Designing a nanobody against a GIY-YIG nuclease family protein

The surface this nanobody covers is a stretch of β-strand flanked by helices and loops, with a mixture of aromatic, aliphatic and charged side chains. It belongs to a GIY-YIG nuclease family protein from Gammaproteobacteria. Every structure and every change in binding described here is computed, not measured.

Target sequence: MKPKKEPMPGFIYIFRNFLNNNLIKVGLSKDPIARKKQLHTTGTELPMTIYHVWHVNNMRLAEQAAHDILRGHRVNNRREFFEIAPLPHFNEFERTNYDVTSEFLYTLTGLIEDGWDYLEIQYREASPKELHDIHYQAK

Starting nanobody: QLQLVESGGGLVQAGGSMRLSCAASGSISDYLMGWHRQAPGKQRELVAAIEGDFTAYDDSVKGRFTISRDNTKNTVYLQMNSLKVEDTAVYYCARETGYPFAKLYWGQGTQVTVSS

Computed backbone of the complex, before any changes:
Amino acid sequence: MKPKKEPMPGFIYIFRNFLNNNLIKVGLSKDPIARKKQLHTTGTELPMTIYHVWHVNNMRLAEQAAHDILRGHRVNNRREFFEIAPLPHFNEFERTNYDVTSEFLYTLTGLIEDGWDYLEIQYREASPKELHDIHYQAK
Amino acid sequence: QLQLVESGGGLVQAGGSMRLSCAASGSISDYLMGWHRQAPGKQRELVAAIEGDFTAYDDSVKGRFTISRDNTKNTVYLQMNSLKVEDTAVYYCARETGYPFAKLYWGQGTQVTVSS
């Protein structure tokens, strides 16, 4: 008997490291803007941009699926950080080239969505306005 | 469409100071901004980043360089003290485009040359 999918709506985000063109963070949040700000304050000094955000009907299932799809891209023992161009497929120039890594990042976004389609996870792109409203209306 | 214009570069002796400015044609208030540099034969690298009260620095410049901003002038600054010959590079200002699919707007760059 397969367990029923419990609704757990929220967001799946991709943050891209402003310092390292080849590094992303893929995670879940009910407030992606707040999550980004937390990374700035946790002593890691990770200057991140918000690359993409999806609203999903089940954050934990969607995150697990995304991490499984990106398994070969995972950095070391860090569960949430991924290289866009993982070794050994790319040389040092390709792994640091902004345009090359951006092309592959777009492809990774599509692979995540394909995996969610296969698992019948409901998702949509989050609008900039809804992210803004969630963050600034949470008094 | 956003324009970023760097100024303040030039020739300075080692140990000296220099202040770079980056004037934006639009708002900088809610965006991650930064200074990058590119020395001859090297890849462009981050020097400093700022967003709100958050700042981050490359280890090679910590304690010597200070990034700051003036949101009313849409301008970001880089105060460079105790300059070294190794700091010689073209310095570029960058601003994120913002969500979704954030990319970077780049300035044209300003040359900083540190002589010994």
């Amino acid at each position: 008997m397969k367990p029923k999918k419990e609704p757990m709506p929220g967001f799946i985000y991709i943050f891209r490291n402003f310092l390292n063109n080849n590094l992303i963070k893929v995670g879940l949040s009910k407030d992606p803007i707040a999550r980004k700000k937390q990374l700035h304050t946790t002593g890691t000094e990770l200057p991140m941009t918000i690359y993409h955000v999806w609203h999903v009907n089940n954050m934990r299932l969607a995150e697990q699926a995304a991490h499984d799809i990106l398994r070969g891209h995972r950095v070391n023992n860090r569960r949430e950080f991924f290289e866009i161009a993982p070794l050994p497929h790319f040389n040092e120039f390709e792994r640091t080239n902004y345009d090359v890594t951006s092309e592959f990042l777009y492809t990774l976004t599509g692979l995540i969505e394909d995996g969610w389609d296969y698992l019948e996870i409901q998702y949509r792109e989050a609008s900039p306005k809804e992210l803004h409203d969630i963050h600034y209306q949470a008094k | 469409q956003l324009q970023l214009v760097e100024s303040g570069g030039g020739l300075v002796q080692a140990g000296g100071s220099m202040r770079l400015s980056c004037a934006a044609s639009g708002s900088i208030s809610d965006y991650l901004m930064g200074w990058h540099r590119q020395a001859p034969g090297k890849q462009r690298e981050l020097v400093a980043a700022i967003e709100g009260d958050f700042t981050a620095y490359d280890d090679s410049v910590k304690g010597r360089f200070t990034i700051s901003r003036d949101n009313t002038k849409n301008t970001v600054y880089l105060q460079m003290n105790s300059l070294k010959v190794e700091d010689t590079a073209v310095y570029y200002c960058a601003r994120e485009t913002g969500y979704p699919f954030a990319k970077l707007y780049w300035g044209q760059g300003t040359q900083v040359t540190v002589s010994s």

Numbering runs sequentially along each chain and follows no antibody scheme. Substituted residues are always the binder's, and the partners they touch are the target's. Each candidate is made from, and compared with, the current lead, initially the starting nanobody.

1. We begin in CDR3 with p.Glu96Leu + p.Tyr99Leu. Glu96 rests on Thr49, while Tyr99 lies between the target's Ile50–Val53 strand and Ala126, Pro128 and Leu131. If these substitutions were made, binding would probably be severely compromised. No reliable pose emerges, so we can only suspect that leucine cannot replace the tyrosine's ring and its hydrogen bonds to the target backbone.

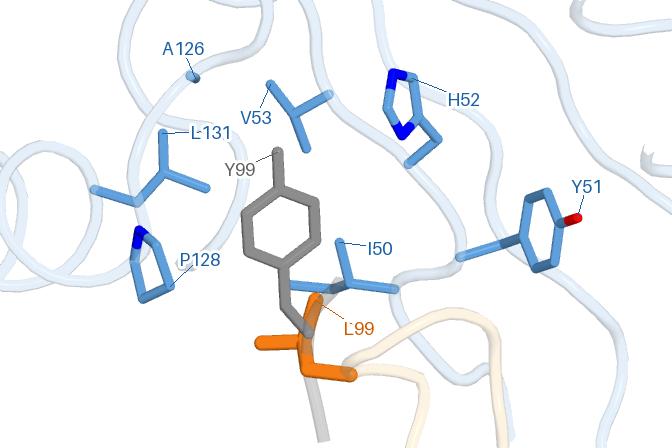
p.Tyr99Leu laid onto the earlier pose near Val53 and Pro128, with the old side chain gray, the new one orange and target residues blue. These views use one predicted model apiece and draw its polar contacts as dashes; the description keeps to bonds found in a majority of the models.

2. In p.Glu96Tyr + p.Phe101Ile, the Thr49 contact is altered along with Phe101, which pairs its backbone with Tyr51 and touches His52 and Tyr106. Our calculations indicate that this strongly disfavors complex formation. The binder cannot be placed with confidence, leaving the cause unresolved.

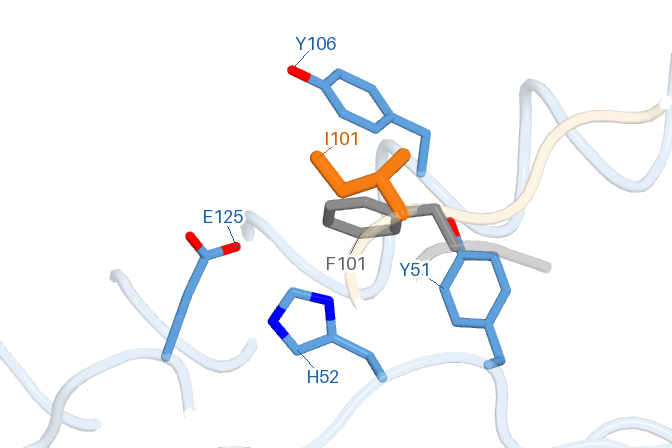
p.Phe101Ile beside target Tyr51, His52 and Tyr106.

3. Next comes p.Ala102Ser + p.Lys103Pro. Both old residues graze Tyr98, and Ala102 also brushes the Thr49–Tyr51 strand. The prediction: likely a far poorer binder than the current lead. There is no dependable pose, but proline may restrict the backbone in a way that distorts CDR3.

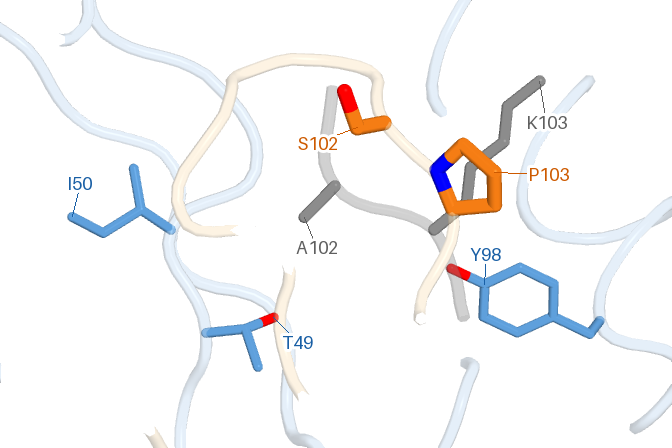
p.Ala102Ser + p.Lys103Pro near target Thr49, Ile50 and Tyr98.

4. With p.Pro100Thr + p.Phe101Arg, we replace a proline that skims Tyr51, Glu125 and Pro128, and the ring lying against Tyr51, His52 and Tyr106. Upon this change, the complex is predicted to form more readily, and the candidate becomes the current lead. Thr100 settles against Glu125. Arg101 keeps the ring's partners, adding a backbone hydrogen bond to His52 and salt bridges to Glu113 and Glu125. Binder Ala102 now pairs with the Tyr51 backbone, although Tyr99 loses part of its hold on that strand. Arginine plausibly suits a site where aromatic residues adjoin acidic ones, but the two substitutions share the credit.

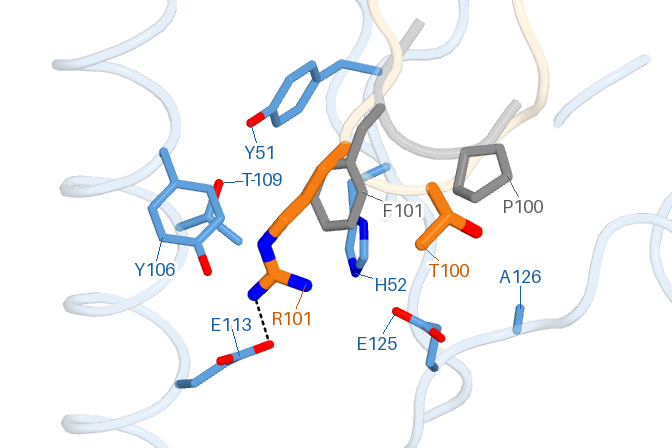
p.Pro100Thr + p.Phe101Arg among target Tyr51, His52, Glu113 and Glu125.

5. Consider p.Phe54Leu + p.Thr100Ser. Phe54, in CDR2, covers His40 and Pro47, and Thr100 meets Glu125. If we introduce the pair, we expect to see looser binding. Leu54 retains only His40. Ser100 hydrogen-bonds to His52 and Glu125, while binder Arg101 loses its bonds to them. The new polar contacts may merely replace old ones, leaving the lost packing uncompensated.

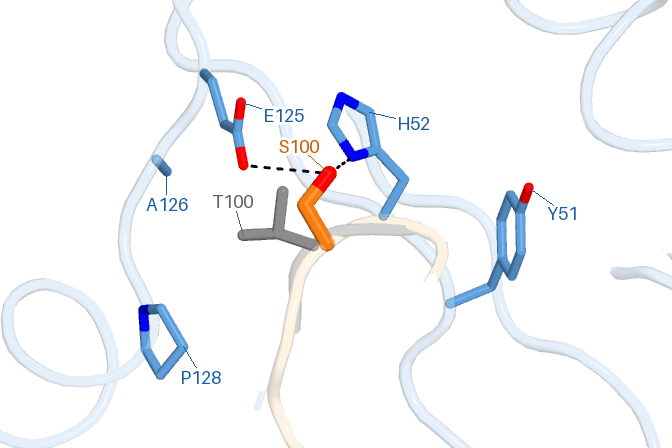
p.Thr100Ser near target His52 and Glu125.

6. In p.Asp53Ser + p.Thr100Pro + p.Arg101Gly, Asp53 has no stable partner, Thr100 touches Glu125, and Arg101 spans the aromatic and acidic patch. Were these substitutions made, binding would probably be compromised. Ser53 stays unengaged, Pro100 meets Pro128, and Gly101 keeps only the backbone pairing with Tyr51. Losing arginine's packing and charge is a likely cause.

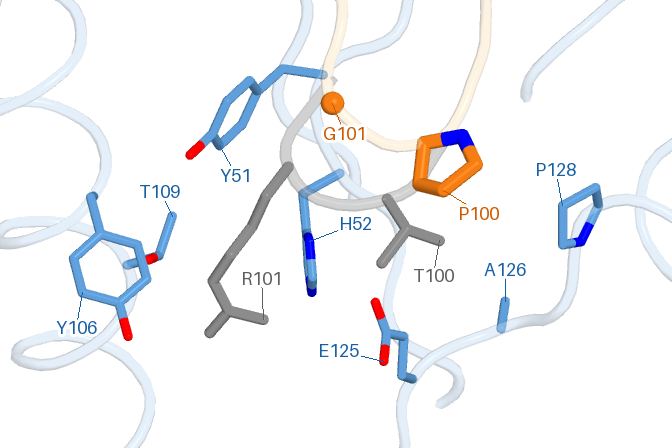
p.Thr100Pro + p.Arg101Gly with target Tyr51, Tyr106, Glu125 and Pro128.

7. Now take p.Glu96Asp + p.Tyr99Ala + p.Lys103His. In the current lead, Glu96 forms a salt bridge with Lys36, and Lys103 grazes Tyr98. Tyr99 nestles among Ile33, Ile50, Pro128 and Leu131 and hydrogen-bonds to His132. Our calculations indicate that the trio strongly disfavors complex formation. The shorter Asp96 loses the salt bridge, and Ala99 leaves its pocket nearly empty. These losses seem to outweigh the contacts His103 makes with target Tyr98 and Ser102.

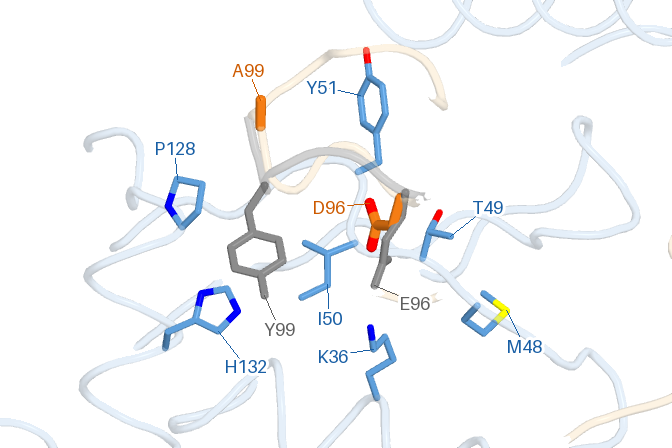
p.Glu96Asp + p.Tyr99Ala near target Lys36, Thr49, Ile50 and Pro128.

8. The pair p.Tyr99Phe + p.Ala102Leu alters the same pocket tyrosine and the alanine paired with Tyr51. The prediction: likely a much poorer binder than the current lead. Phe99 loses Ile33 and His132, and neither Leu102 nor binder Arg101 pairs with the Tyr51 backbone. Leucine may push the loop off the strand, and the missing hydroxyl may also matter.

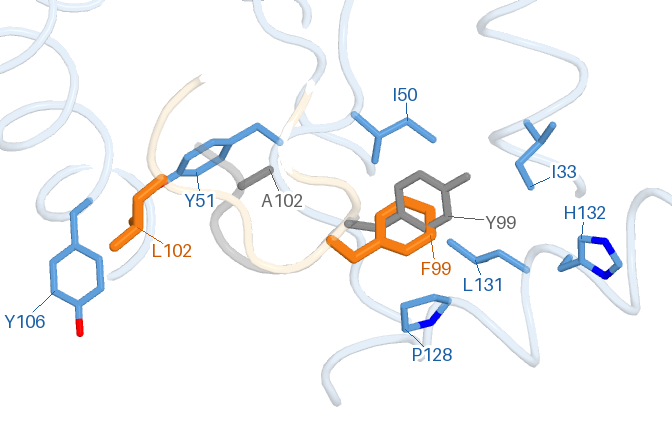
p.Tyr99Phe + p.Ala102Leu with target Ile33, Tyr51 and His132.

9. In p.Asp30Leu + p.Phe54Leu, Asp30 of CDR1 only just reaches Tyr136, while Phe54 covers His40 and Pro47. Upon substitution, the modelled complex forms far less readily. Leu30 finds Pro128 and His132, but Leu54 loses Pro47. Elsewhere, binder Gln43 loses its hydrogen bond to Thr96 and Arg101 its pairing with Tyr51, suggesting that the whole binder shifts.

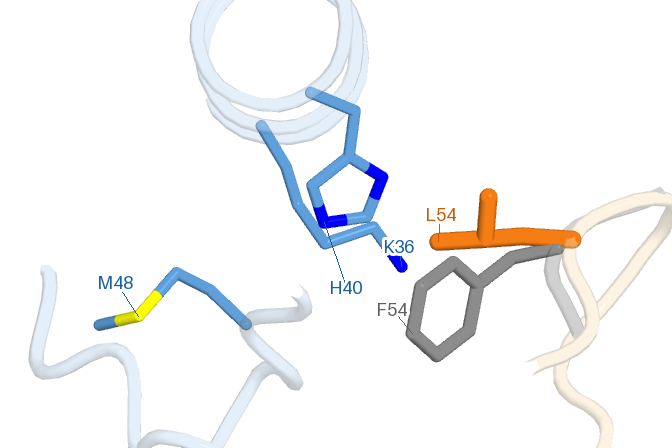
p.Phe54Leu near target Lys36, His40 and Met48, with the old binder laid onto the new pose.

10. Next is p.Met33Val + p.Tyr99Phe + p.Leu104Phe. Met33 skims Phe18, Tyr99 occupies its pocket, and Leu104 lies against Phe18 and Tyr98. If we introduce all three, we expect to see much looser binding. Val33 remains marginal, Phe99 again loses Ile33 and His132, and Phe104 gives up a backbone hydrogen bond to Tyr98. Either the absent hydroxyl at 99 or the extra bulk at 104 could be responsible.

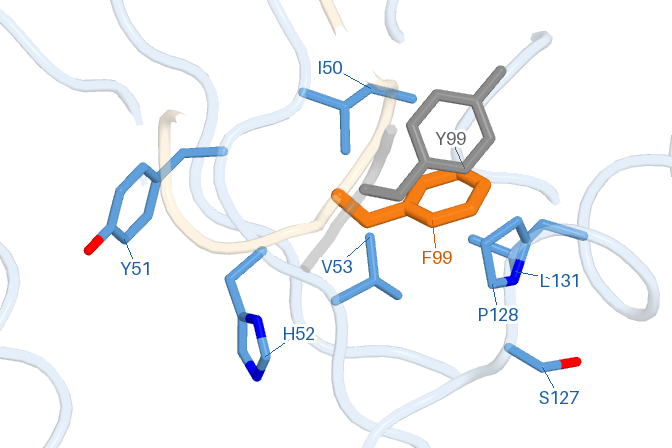
p.Tyr99Phe among target Ile50, Ser127, Pro128 and Leu131.

11. With p.Phe54Asn + p.Leu104Ile, we exchange the ring on His40 and Pro47 and the leucine on Phe18 and Tyr98. If this were done, binding would probably be compromised. Ile104 preserves leucine's contacts, whereas Asn54 scarcely reaches His40, making the lost ring the likelier explanation.

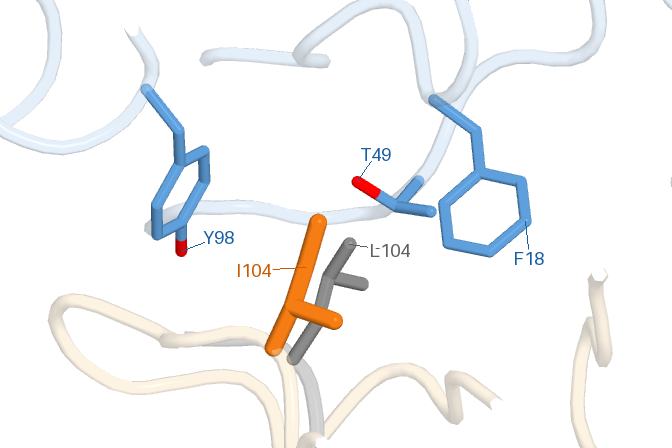
p.Leu104Ile beside target Phe18, Thr49 and Tyr98.

12. The candidate p.Asp30Leu + p.Leu104Phe changes the aspartate near Tyr136 and that same leucine. Our calculations indicate that it strongly disfavors complex formation. Leu30 reaches His132, and Phe104 keeps leucine's packing partners but not its hydrogen bond. Binder Ala102 also unpairs from Tyr51, so one or both new side chains may displace CDR3.

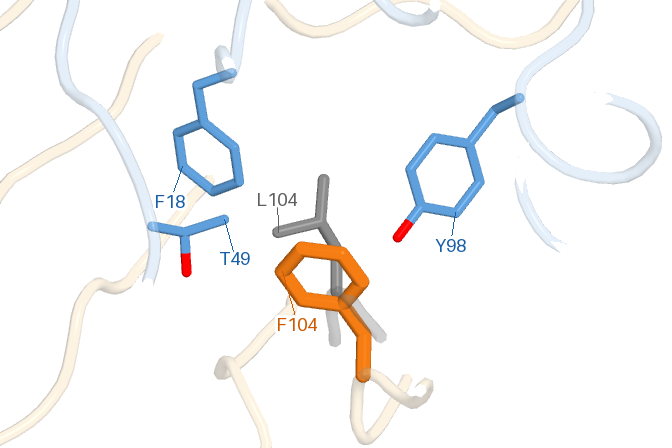
p.Leu104Phe beside target Phe18, Thr49 and Tyr98.

13. In p.Phe54Tyr + p.Ala102Trp, the old residues sit on His40 and Pro47, and on Tyr51, respectively. The prediction: likely a far poorer binder than the current lead. Tyr54 keeps its partners and adds target Leu46. Trp102 touches Tyr51 without backbone pairing, and binder Arg101 loses its hydrogen bond to His52. Tryptophan is probably too large to let the backbones meet.

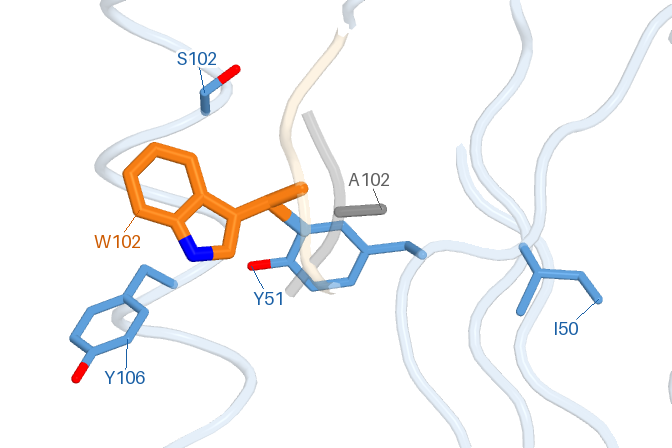
p.Ala102Trp near target Ile50, Tyr51 and Tyr106.

14. Consider p.Gly34Phe + p.Ala102Ser. Gly34 hardly reaches Phe18, and Ala102 pairs with Tyr51. Upon this change, the complex is predicted to form more readily, and both substitutions enter the current lead. Phe34 now meets target Phe18, as do binder Phe54 and Ala56, while Ser102 preserves alanine's contacts. Fuller burial of Phe18 plausibly explains the gain. It comes even though binder Leu104 loses Phe18 and its hydrogen bond to Tyr98, and Arg101 loses its bridge to Glu125, so those contacts appear dispensable.

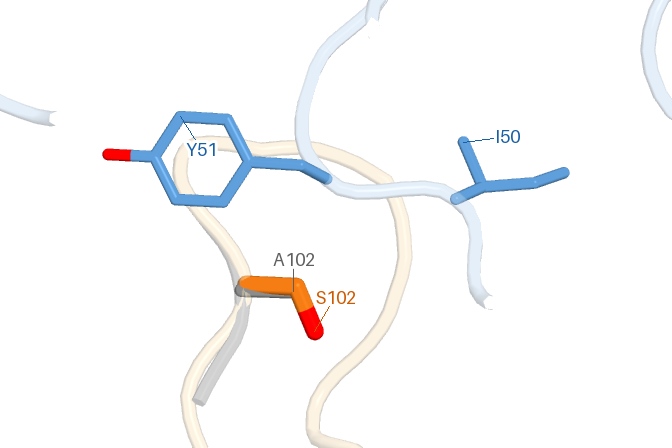
p.Ala102Ser beside target Ile50 and Tyr51.

15. Now take p.Leu32Phe + p.Phe54Tyr + p.Lys103Arg. Leu32 touches Phe18 and Thr49, Phe54 touches Phe18 and His40, and Lys103 grazes Tyr98. If we introduce these, we expect to see tighter binding, and this candidate becomes the current lead. Phe32 extends its reach to Lys36 and His40, while Tyr54 and Arg103 keep their predecessors' contacts. The broader side chain at 32 is the likeliest contributor, though it is not tested alone.

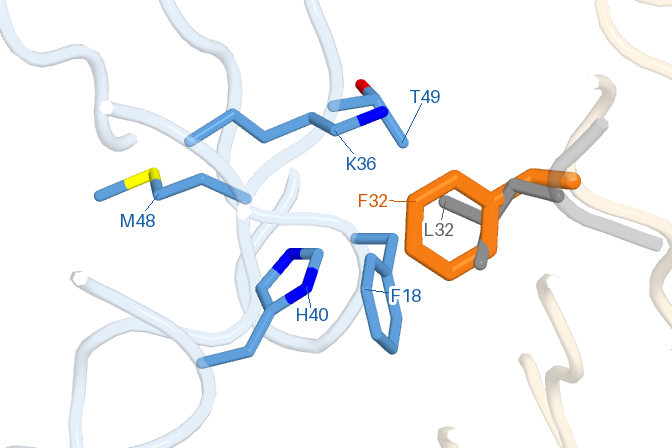
p.Leu32Phe among target Phe18, Lys36, His40 and Thr49.

16. In p.Asp30Ser + p.Ser102Gly, Asp30 skims His132 and Tyr136, and Ser102 both pairs with and rests on Tyr51. Were these substitutions made, binding would probably be severely compromised. Ser30 settles against Tyr136. Gly102 keeps the pairing but loses the packing, and binder Tyr99 loses Ile33 and a backbone hydrogen bond to Val53. Glycine may leave the loop too flexible.

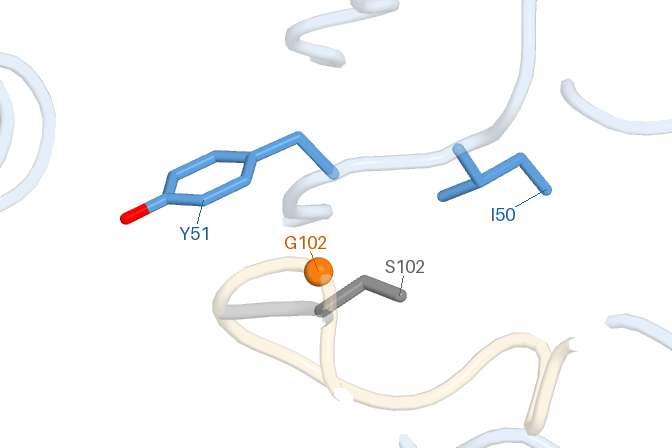
p.Ser102Gly beside target Ile50 and Tyr51.

17. The substitutions p.Asp58Ser + p.Thr100Leu + p.Ser102Ala affect, in order, a faint contact with Leu19, packing against Glu125 and pairing with Tyr51. Our calculations indicate that they are roughly neutral toward complex formation, so the current lead stays. Ser58 and Ala102 behave like their predecessors. Leu100 adds His52, perhaps offsetting the hydrogen bond that binder Tyr99 loses to Val53.

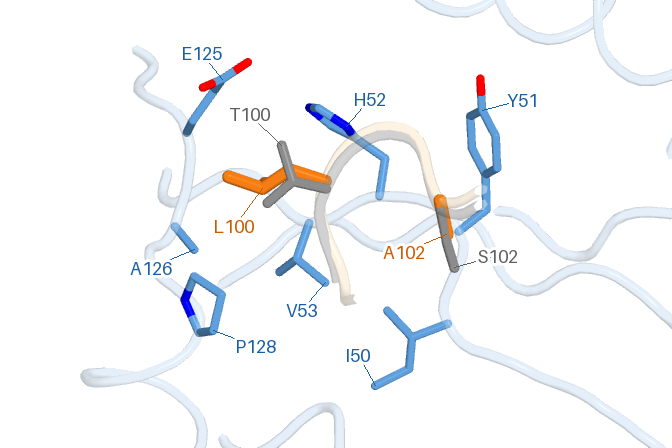
p.Thr100Leu + p.Ser102Ala with target Tyr51, His52 and Glu125.

18. With p.Asp30Gln + p.Ser102Val, we return to the aspartate near His132 and Tyr136 and the serine on Tyr51. The prediction: likely on par with the current lead, which is retained. Val102 keeps both pairing and packing, so a compact branched residue seems to fit. Gln30 hydrogen-bonds to His132 and binder Arg103 forms a salt bridge with target Asp99, but the contacts do not explain why these bring no gain.

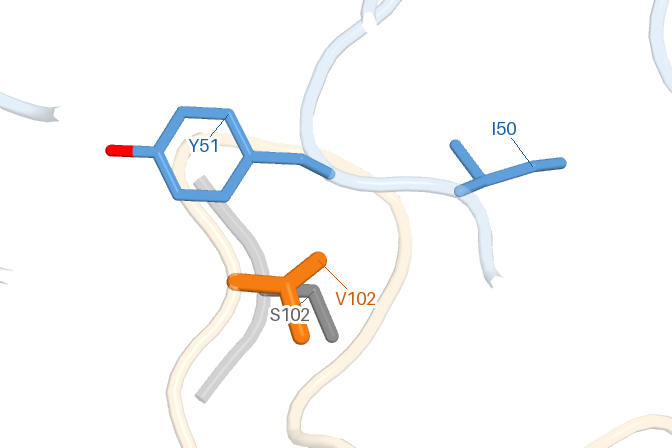
p.Ser102Val beside target Ile50 and Tyr51.

The best design overall is candidate 15, which carries p.Leu32Phe + p.Gly34Phe + p.Phe54Tyr + p.Pro100Thr + p.Phe101Arg + p.Ala102Ser + p.Lys103Arg. It is predicted to bind far better than the starting nanobody, and its interface is modelled with confidence.

Final sequence: QLQLVESGGGLVQAGGSMRLSCAASGSISDYFMFWHRQAPGKQRELVAAIEGDYTAYDDSVKGRFTISRDNTKNTVYLQMNSLKVEDTAVYYCARETGYTRSRLYWGQGTQVTVSS

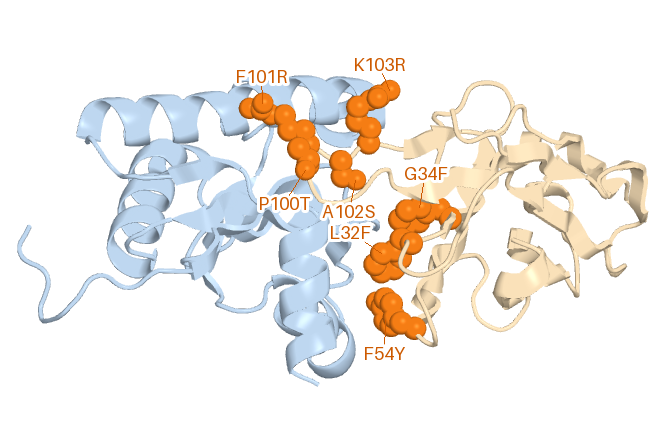
The whole final complex, with the target pale blue, the binder pale orange and side chains that differ from the start as orange spheres.

What does this target want from a binder? Since substitutions always come in groups here, preferences at single positions are inferences. The predictions favor a CDR3 that pairs its backbone with the target strand at Tyr51 and Val53. Within that loop, they favor tyrosine at 99 for the pocket formed by target Ile33, Ile50, Pro128 and Leu131, and threonine or leucine at 100 against Glu125. Arginine suits 101, where it crosses target aromatic residues to reach Glu113, and 102 takes a compact serine, alanine or valine.

The predictions also favor aromatic rings at binder positions 32, 34 and 54, gathered around target Phe18 and extending toward His40. In support, binder Glu51 pairs with Lys36, Leu46 covers Phe18 and Leu19, Gln43 hydrogen-bonds to Thr96 and Asn97, and Leu104 and Trp106 rest on Tyr98. On the binder, the predictions argue against replacing Tyr99, removing the ring at 54, and putting glycine at 101 or glycine, leucine or tryptophan at 102. More tentatively, they disfavor proline at 103, leucine at 30 and replacement of Glu96 or Leu104.